# Nanobody variants against proteasome subunit alpha

The target is proteasome subunit alpha from Armatimonadota.

Target sequence: MITPYDWQEGIGNRAQYIEGKLTQGSPVIAVSLDSGILIYTRRRQSRKIFEVYDRLAFSAVGQQSDVEALRSAAVEFAHQEGFNRSEQDVTIQRLVTALSGPVKKAFSDFSAAPLVSRSLFTEVNESPDTDQFYVLDYDGDYAVSHFSAVVAGTHEQAEAAVTQLQDFDRTLDAAAASEKLRELWKTATEGSDEESKLGDLIEEAMHVDRSTAKENRFRLLEFKS

Starting nanobody, numbered sequentially along the chain: QVQLVESGGGPVEAGGSLRLSCAASGRTSRIYTMAWFRQAPGKEREFLSVLLIALNFISIADSVKGRFTMSRDPAKITVYLQMNGLKPEDTAVYYCAASSRILLEEYPEAGEYDDWGQGTQVTVSS

Predicted structure:
Amino acid sequence: MITPYDWQEGIGNRAQYIEGKLTQGSPVIAVSLDSGILIYTRRRQSRKIFEVYDRLAFSAVGQQSDVEALRSAAVEFAHQEGFNRSEQDVTIQRLVTALSGPVKKAFSDFSAAPLVSRSLFTEVNESPDTDQFYVLDYDGDYAVSHFSAVVAGTHEQAEAAVTQLQDFDRTLDAAAASEKLRELWKTATEGSDEESKLGDLIEEAMHVDRSTAKENRFRLLEFKS
Amino acid sequence: QVQLVESGGGPVEAGGSLRLSCAASGRTSRIYTMAWFRQAPGKEREFLSVLLIALNFISIADSVKGRFTMSRDPAKITVYLQMNGLKPEDTAVYYCAASSRILLEEYPEAGEYDDWGQGTQVTVSS
Repeated sequence: MITPYDWQEGIGNRAQYIEGKLTQGSPVIAVSLDSGILIYTRRRQSRKIFEVYDRLAFSAVGQQSDVEALRSAAVEFAHQEGFNRSEQDVTIQRLVTALSGPVKKAFSDFSAAPLVSRSLFTEVNESPDTDQFYVLDYDGDYAVSHFSAVVAGTHEQAEAAVTQLQDFDRTLDAAAASEKLRELWKTATEGSDEESKLGDLIEEAMHVDRSTAKENRFRLLEFKS
Repeated sequence: QVQLVESGGGPVEAGGSLRLSCAASGRTSRIYTMAWFRQAPGKEREFLSVLLIALNFISIADSVKGRFTMSRDPAKITVYLQMNGLKPEDTAVYYCAASSRILLEEYPEAGEYDDWGQGTQVTVSS
């Protein structure tokens, strides 16, 4: 028999295990610009920033296989919703709300494998103040914000980065903004035990354009070495 | 289409174990969700478990959690239902189902599944 107390202890141990797997993750920083949403991170060999649907992008910190599973599920759900309903019905709210349930059950159900992922979804809209950012955690809980969001290996890293985005110059073009996010990324990871491991990572950034037609909305930025 | 073939059912004594399997063939690349259901005589079809293939996520209904586990063969579209501690009330026809849609609802209705197996009888004697 599992009592409520035994359940609480088991859930806490599971959360601690997942947090341990996440601590070395490279932060993902997203910010609204006048021109669209800019998403910045550093990565090893595999891409971390992806289109999900017309106005939706995805990135995450976590185990590569679990992140890929969540990305694939998000893309498939969005495609099915667009086909069965309409493109306009495929919103970040509908997508994240739908994914929240299975992620929560994977976390709380000891017969299921948890998804070691802290995910960031973005939705570019008519203006910076209507853009939406969802952070979906491994326990299925999610938070919504406007203008910016960060996912990181620790809550402390994410909060530090978000604080430094409060006065971000949204009039910058994508290239100039990415240089600012580069410095913010470095500052947010400064002094962490993982700083030296993250310094060898490859820059990756995607600009999700507010006004461009679908086929040209998503652009990976190029960085000089 | 997709064809589903269940196997592994049969008679078993109370407290015993059985392992059911469901092999999928045909257009298996279009399968995104697989599930186990059962139907006892005179009762409605009961949801038991679901696999969301893209998420590699498996969930078990509360009524059988702790006794039943679902698993998959990573090399092919084959799912299993391991049933331990069987009781006479577990007597039913057990069905495998598949959908070409990713079904994120907690308890997708039986109508959400495109393909069903023929069922395999499990009979638990006291």

All complexes were modelled and all binding outcomes predicted from them, with nothing measured.

## CDR3 and the target's Phe77

The first variant combined Ile58Pro, Ser100Arg and Leu104Ile. The binder's Ile58 and Ser100 had only grazed target Ala112 and Gln80, respectively, while Leu104 lay against a hydrophobic patch of target Phe77, Ala98, Leu99 and Pro102. The variant was predicted to fall far short of the starting design. No reliable complex emerged, leaving the cause unclear.

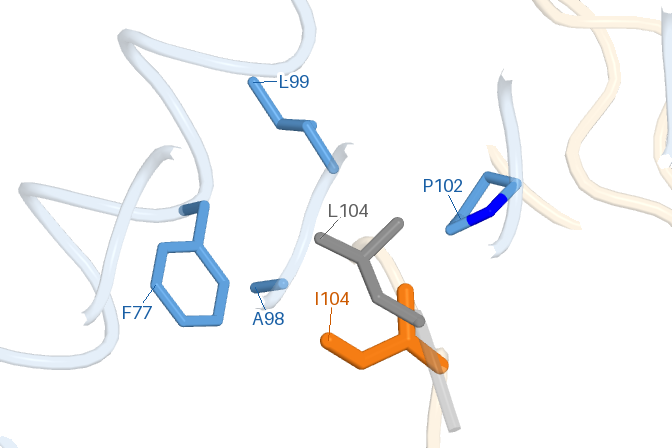
Leu104Ile beside target Phe77, Ala98, Leu99 and Pro102, with the old side chain gray, the new one orange and target residues blue. Only one of the repeated predictions is pictured each time, with dashes for its possible hydrogen bonds; the description keeps to bonds found in a majority of the models.

The next variant joined Leu104Ile to Ile58Phe and to Arg101Gln, whose arginine had rested on target Gln80. Its predicted grip was much weaker than the starting design's, again without a dependable pose. The shared Leu104Ile was a suspect, but was never tested alone.

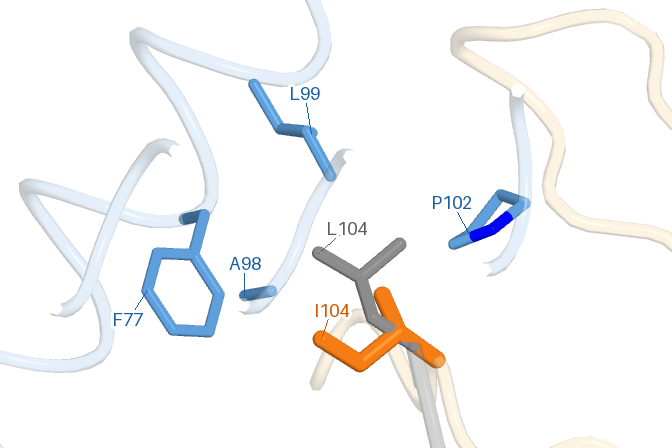
Leu104Ile with target Phe77, Ala98, Leu99 and Pro102.

## CDR1 and the target's Glu76

Tyr32Lys replaced a tyrosine that had packed against target Glu76. This variant was predicted to be a much stronger binder and became the best design so far. The lysine kept the packing and added a salt bridge to Glu76, so pairing opposite charges probably explained the gain.

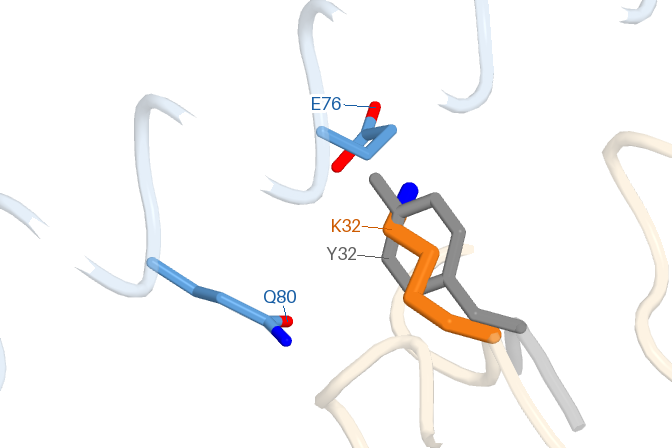
Tyr32Lys near target Glu76 and Gln80.

## The hydrophobic contacts of CDR2 and CDR3

Lys32Tyr, Ile102Phe and Leu104Phe altered the Glu76 partner and two CDR3 side chains. Ile102 had touched target Ala73, Glu76 and Phe77, with a backbone hydrogen bond to Gln80. The edits left the modelled binder far less sticky than the best design so far, and its placement was uncertain. Losing the lysine probably hurt, and the added rings may have crowded CDR3.

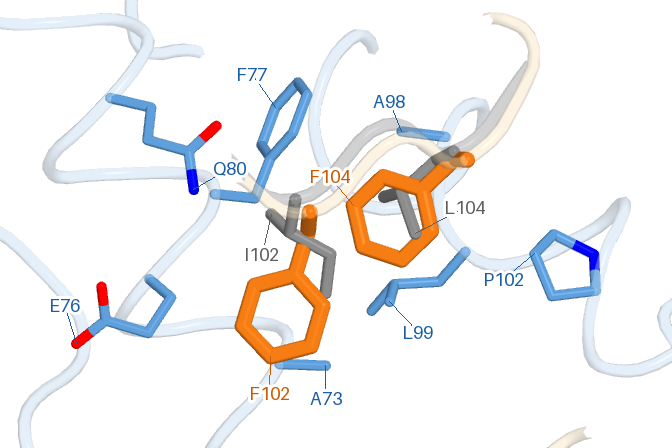
Leu104Phe and Ile102Phe around target Ala73, Phe77 and Pro102.

Lys32Phe came with Leu55Thr and Phe57Trp. In CDR2, Leu55 had covered target Ala69, Leu70 and Ala73, and Phe57 had met Pro102, Lys105 and Ala106. The variant was predicted to engage the target far more weakly. No trustworthy pose showed why, though threonine brought a hydroxyl to a nonpolar site.

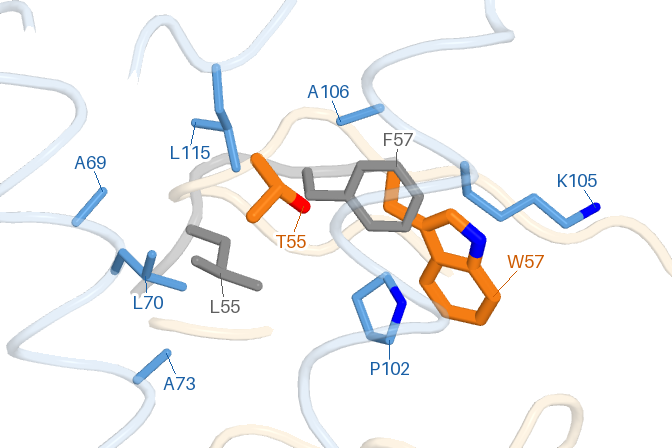
Leu55Thr and Phe57Trp near target Ala69, Leu70, Pro102 and Lys105.

Leu104Val alone shortened the side chain on the Phe77 patch. Modelling suggested much poorer binding. Valine still touched target Phe77 and Ala98 but missed Leu99 and Pro102, and the binder's Ile102 lost Phe77. The patch apparently needed leucine's reach.

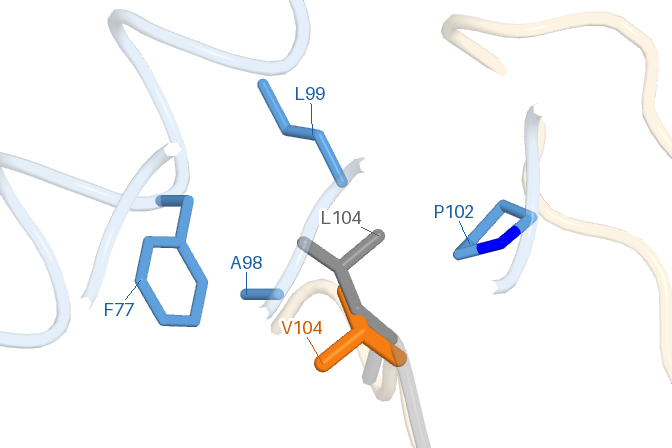
Leu104Val against target Phe77, Ala98, Leu99 and Pro102.

Lys32Tyr, Ile102Gly and Leu104Phe changed the residues facing target Glu76, Ala73 and the Phe77 patch. The variant was predicted to perform far below the best design so far and had no credible pose. Glycine removed a packing side chain and loosened the backbone, which may have compounded the loss of the lysine.

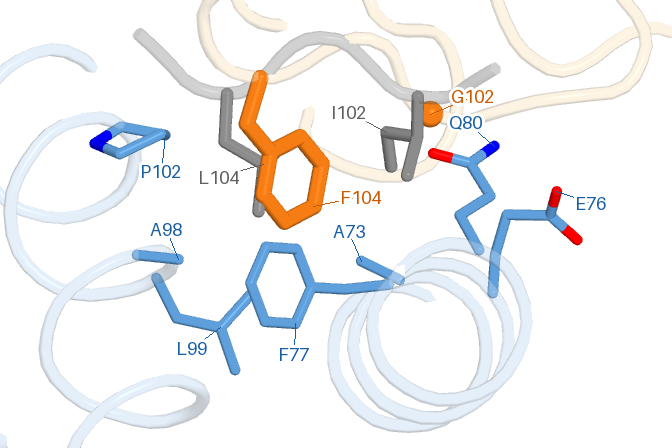
Leu104Phe and Ile102Gly around target Ala73, Glu76 and Phe77.

Ile102Leu moved the branch point of the side chain lying on target Ala73, Glu76 and Phe77. The predicted grip was about as firm as before, and Ile102 was retained. Leucine lost Phe77 but kept Ala73, Glu76 and the backbone bond to Gln80, suggesting that this position could spare its Phe77 contact.

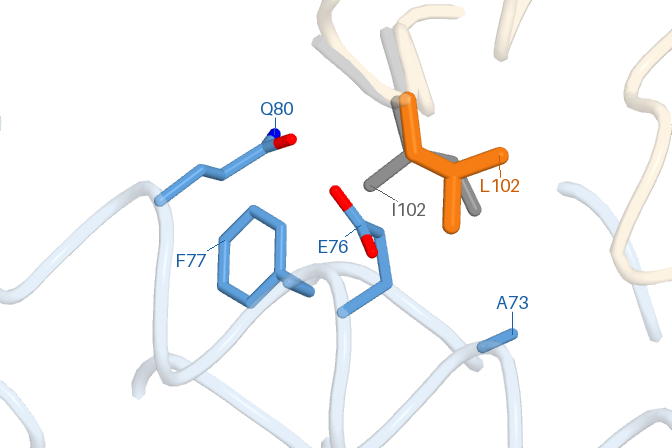
Ile102Leu beside target Ala73, Glu76, Phe77 and Gln80.

Ser59Trp replaced a hydrogen-bond partner of target Lys105, while Ile102Val and Leu104Val trimmed both CDR3 residues on Phe77. This variant was computed to be a far weaker binder. Trp59 and the binder's Glu106 packed against Lys105, but Val102 kept only its backbone bond and Val104 missed target Leu99. The Lys32 salt bridge and Phe57's contact with target Pro102 also disappeared, so shrinking CDR3 may have unsettled the wider interface.

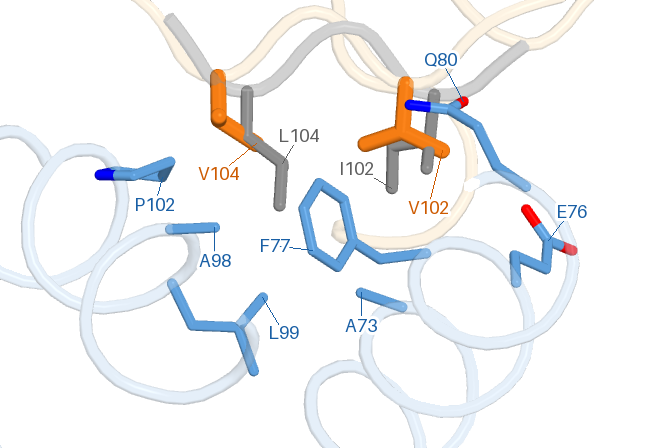
Leu104Val and Ile102Val near target Ala73, Phe77 and Leu99.

Ile102Val and Leu104Asn changed the same pair, alongside Glu106Asp, whose glutamate had formed a salt bridge with target Lys105. Predicted stickiness dropped sharply, and no convincing complex formed. Asparagine's polar amide was probably ill suited to the hydrophobic patch, although its effect was not isolated.

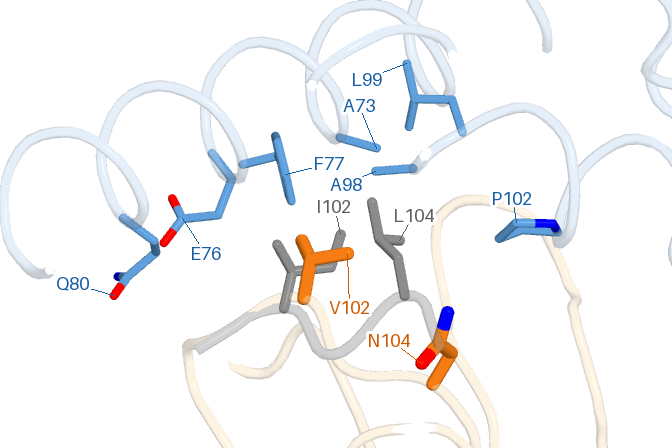
Ile102Val and Leu104Asn near target Phe77, Ala98 and Leu99.

Leu55Ile, Phe57Gln and Ile102Tyr replaced residues packed on target Leu70, Pro102 and Phe77, respectively. The modelled variant engaged the target much less strongly than the best design so far. With its pose unresolved, the loss could not be assigned to any one edit.

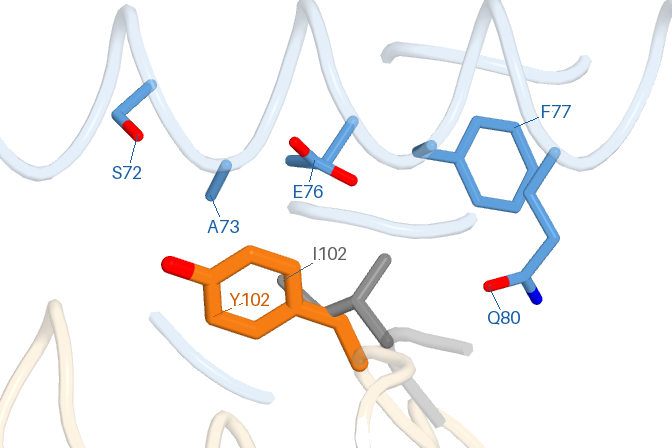
Ile102Tyr beside target Ser72, Ala73, Glu76 and Phe77.

Ile102Val alone removed one carbon from the side chain over target Ala73, Glu76 and Phe77. The prediction pointed to much poorer binding. Valine kept Glu76 and the Gln80 backbone bond but lost both Ala73 and Phe77. Since leucine had been tolerated without Phe77, reaching Ala73 seemed to matter more.

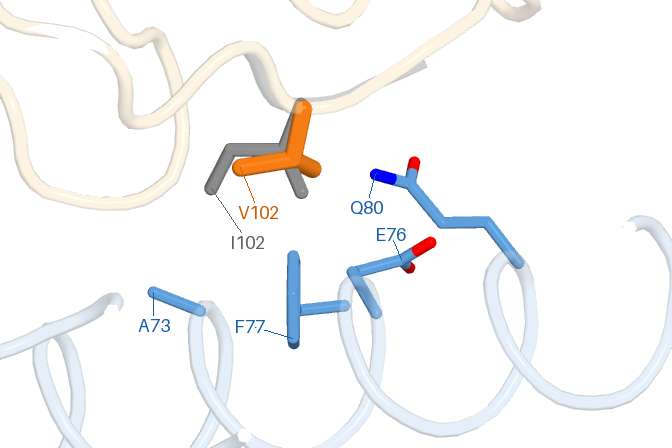
Ile102Val with target Ala73, Glu76, Phe77 and Gln80.

## Around the target's Ala73 and Pro102

Ala54Ile, Leu55Val and Phe57Glu reworked CDR2, where Ala54 had touched target Ala73, Leu55 had covered Leu70 and Phe57 had lain on Pro102. The variant was predicted to trail the best design so far by a wide margin. No reliable pose was found, but a shorter residue at 55 and a charge at 57 plausibly weakened hydrophobic packing.

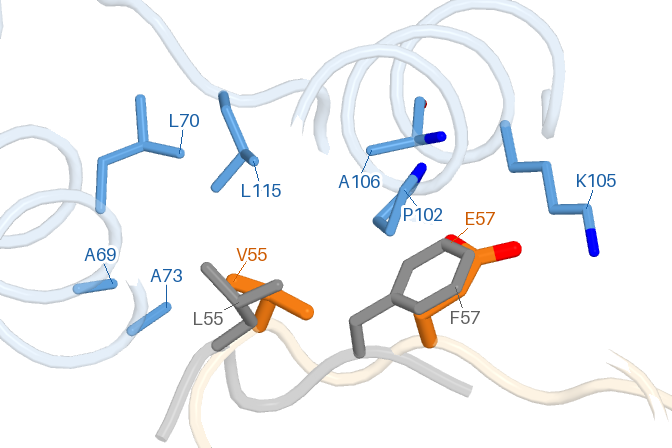
Leu55Val and Phe57Glu near target Leu70, Ala73, Pro102 and Lys105.

Leu52Ile, Ala54Pro and Leu104Phe changed residues on target Pro102, Ala73 and the Phe77 patch, respectively. The resulting binder was expected to grip less firmly. Pro54 and Phe104 preserved their predecessors' contacts, but Ile52 only brushed Pro102 and the binder's Ile102 lost Phe77. A ring could apparently fit at 104, and looser packing nearby may have accounted for the decline.

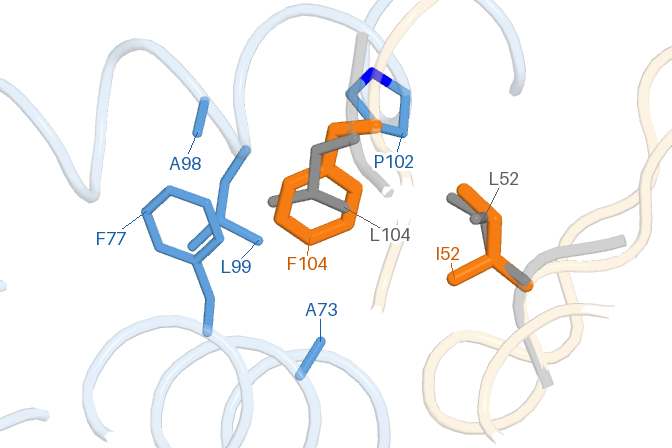
Leu104Phe and Leu52Ile around target Phe77, Leu99 and Pro102.

Lys32His, Phe57Val and Ile102Arg replaced the partners of target Glu76, Pro102 and Ala73, respectively. This variant was predicted to be a much weaker binder, with no well-defined pose. Mostly neutral histidine was probably a poor substitute for lysine, and both other edits gave up hydrophobic packing surface.

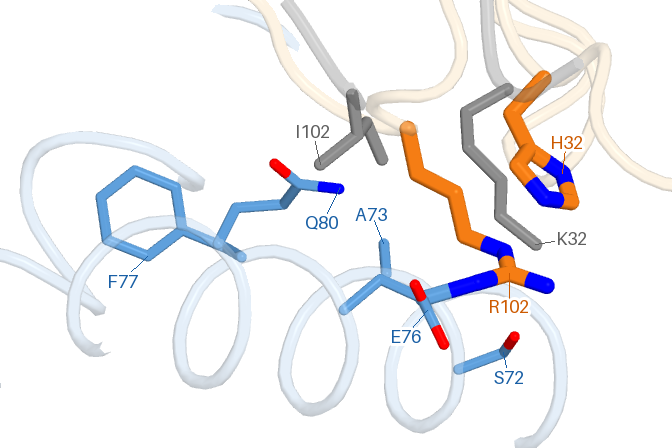
Ile102Arg and Lys32His near target Ala73, Glu76 and Phe77.

Ala54His, Arg101Glu and Glu106Gly came together. Ala54 had touched target Ala73, Arg101 had rested on Gln80, and Glu106 had paired with Lys105. The edits made the binder stickier in the model, and all were carried into the new best design so far.

His54 spanned target Ser72, Ala73 and Glu76 and hydrogen-bonded to Ser72. Glu101 kept Gln80 and added a hydrogen bond to Asn84. Gly106 made no lasting contact, but the binder's Glu105 now formed a salt bridge with target Arg94 and packed on Ala98, while Leu55 reached Leu115. These gains apparently outweighed the loss of the Lys32 and Glu106 salt bridges and Ser59's hydrogen bond, though no single edit could be credited.

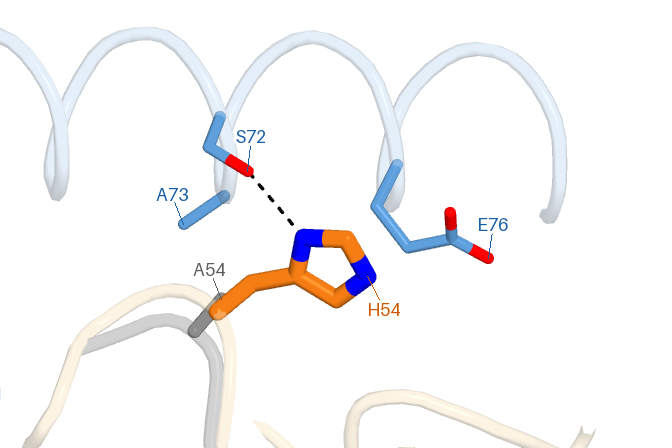
Ala54His against target Ser72, Ala73 and Glu76.

His54Leu, Tyr107Trp and Glu109Gln followed. His54 had lain across target Ser72, Ala73 and Glu76, Tyr107 had skimmed Lys105, and Glu109 had no steady partner. The variant was predicted to engage the target more strongly than the best design so far, and replaced it.

Leu54 kept the same packing without the hydrogen bond, Trp107 settled on target Pro102 and Lys105, and Gln109 still lacked a steady contact. Leu55 lost touch with target Pro102 and Leu115. The larger ring and more hydrophobic residue 54 may both have helped, but were not tested separately.

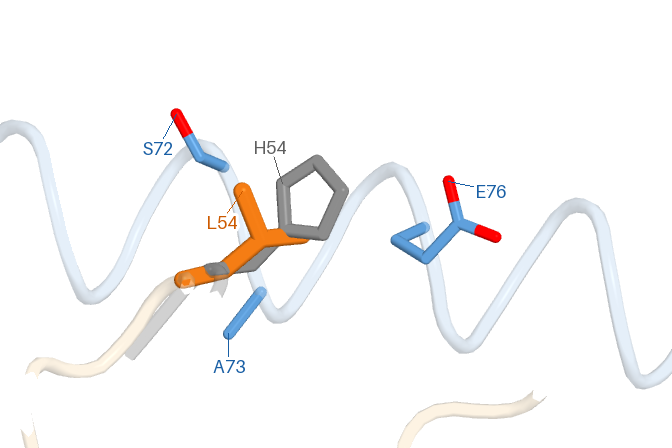
His54Leu against target Ser72, Ala73 and Glu76.

## The interface as a whole

The best design overall carried Tyr32Lys, Ala54Leu, Arg101Glu, Glu106Gly, Tyr107Trp and Glu109Gln. Its interface was modelled confidently, and its predicted binding was far better than the starting design's.

Final sequence: QVQLVESGGGPVEAGGSLRLSCAASGRTSRIKTMAWFRQAPGKEREFLSVLLILLNFISIADSVKGRFTMSRDPAKITVYLQMNGLKPEDTAVYYCAASSEILLEGWPQAGEYDDWGQGTQVTVSS

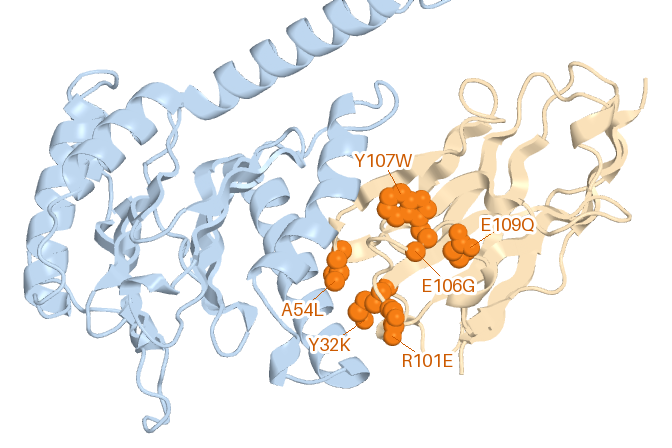
The final complex, with the target pale blue, the binder pale orange and side chains that differ from the start as orange spheres.

The predictions favored hydrophobic side chains long enough to cover the target's helical face. Leu104 filled the patch of Phe77, Ala98, Leu99 and Pro102, while isoleucine or leucine at binder position 102 reached Ala73 and kept a backbone bond to Gln80. Binder Leu54 and Leu55 covered the surface from Ala69 to Glu76, and Leu52, Phe57 and Trp107 gathered around target Pro102.

Around this core, the predictions favored lysine at binder position 32 beside target Glu76, although its salt bridge did not persist. The final model also paired binder Glu101 with target Asn84, Glu105 with Arg94, and framework Lys65 with Asp109.

The predictions argued most clearly against shortening binder position 102 or 104 to valine. Polar or charged replacements at 55, 57, 102 and 104 also fared badly, but were only tested alongside other edits.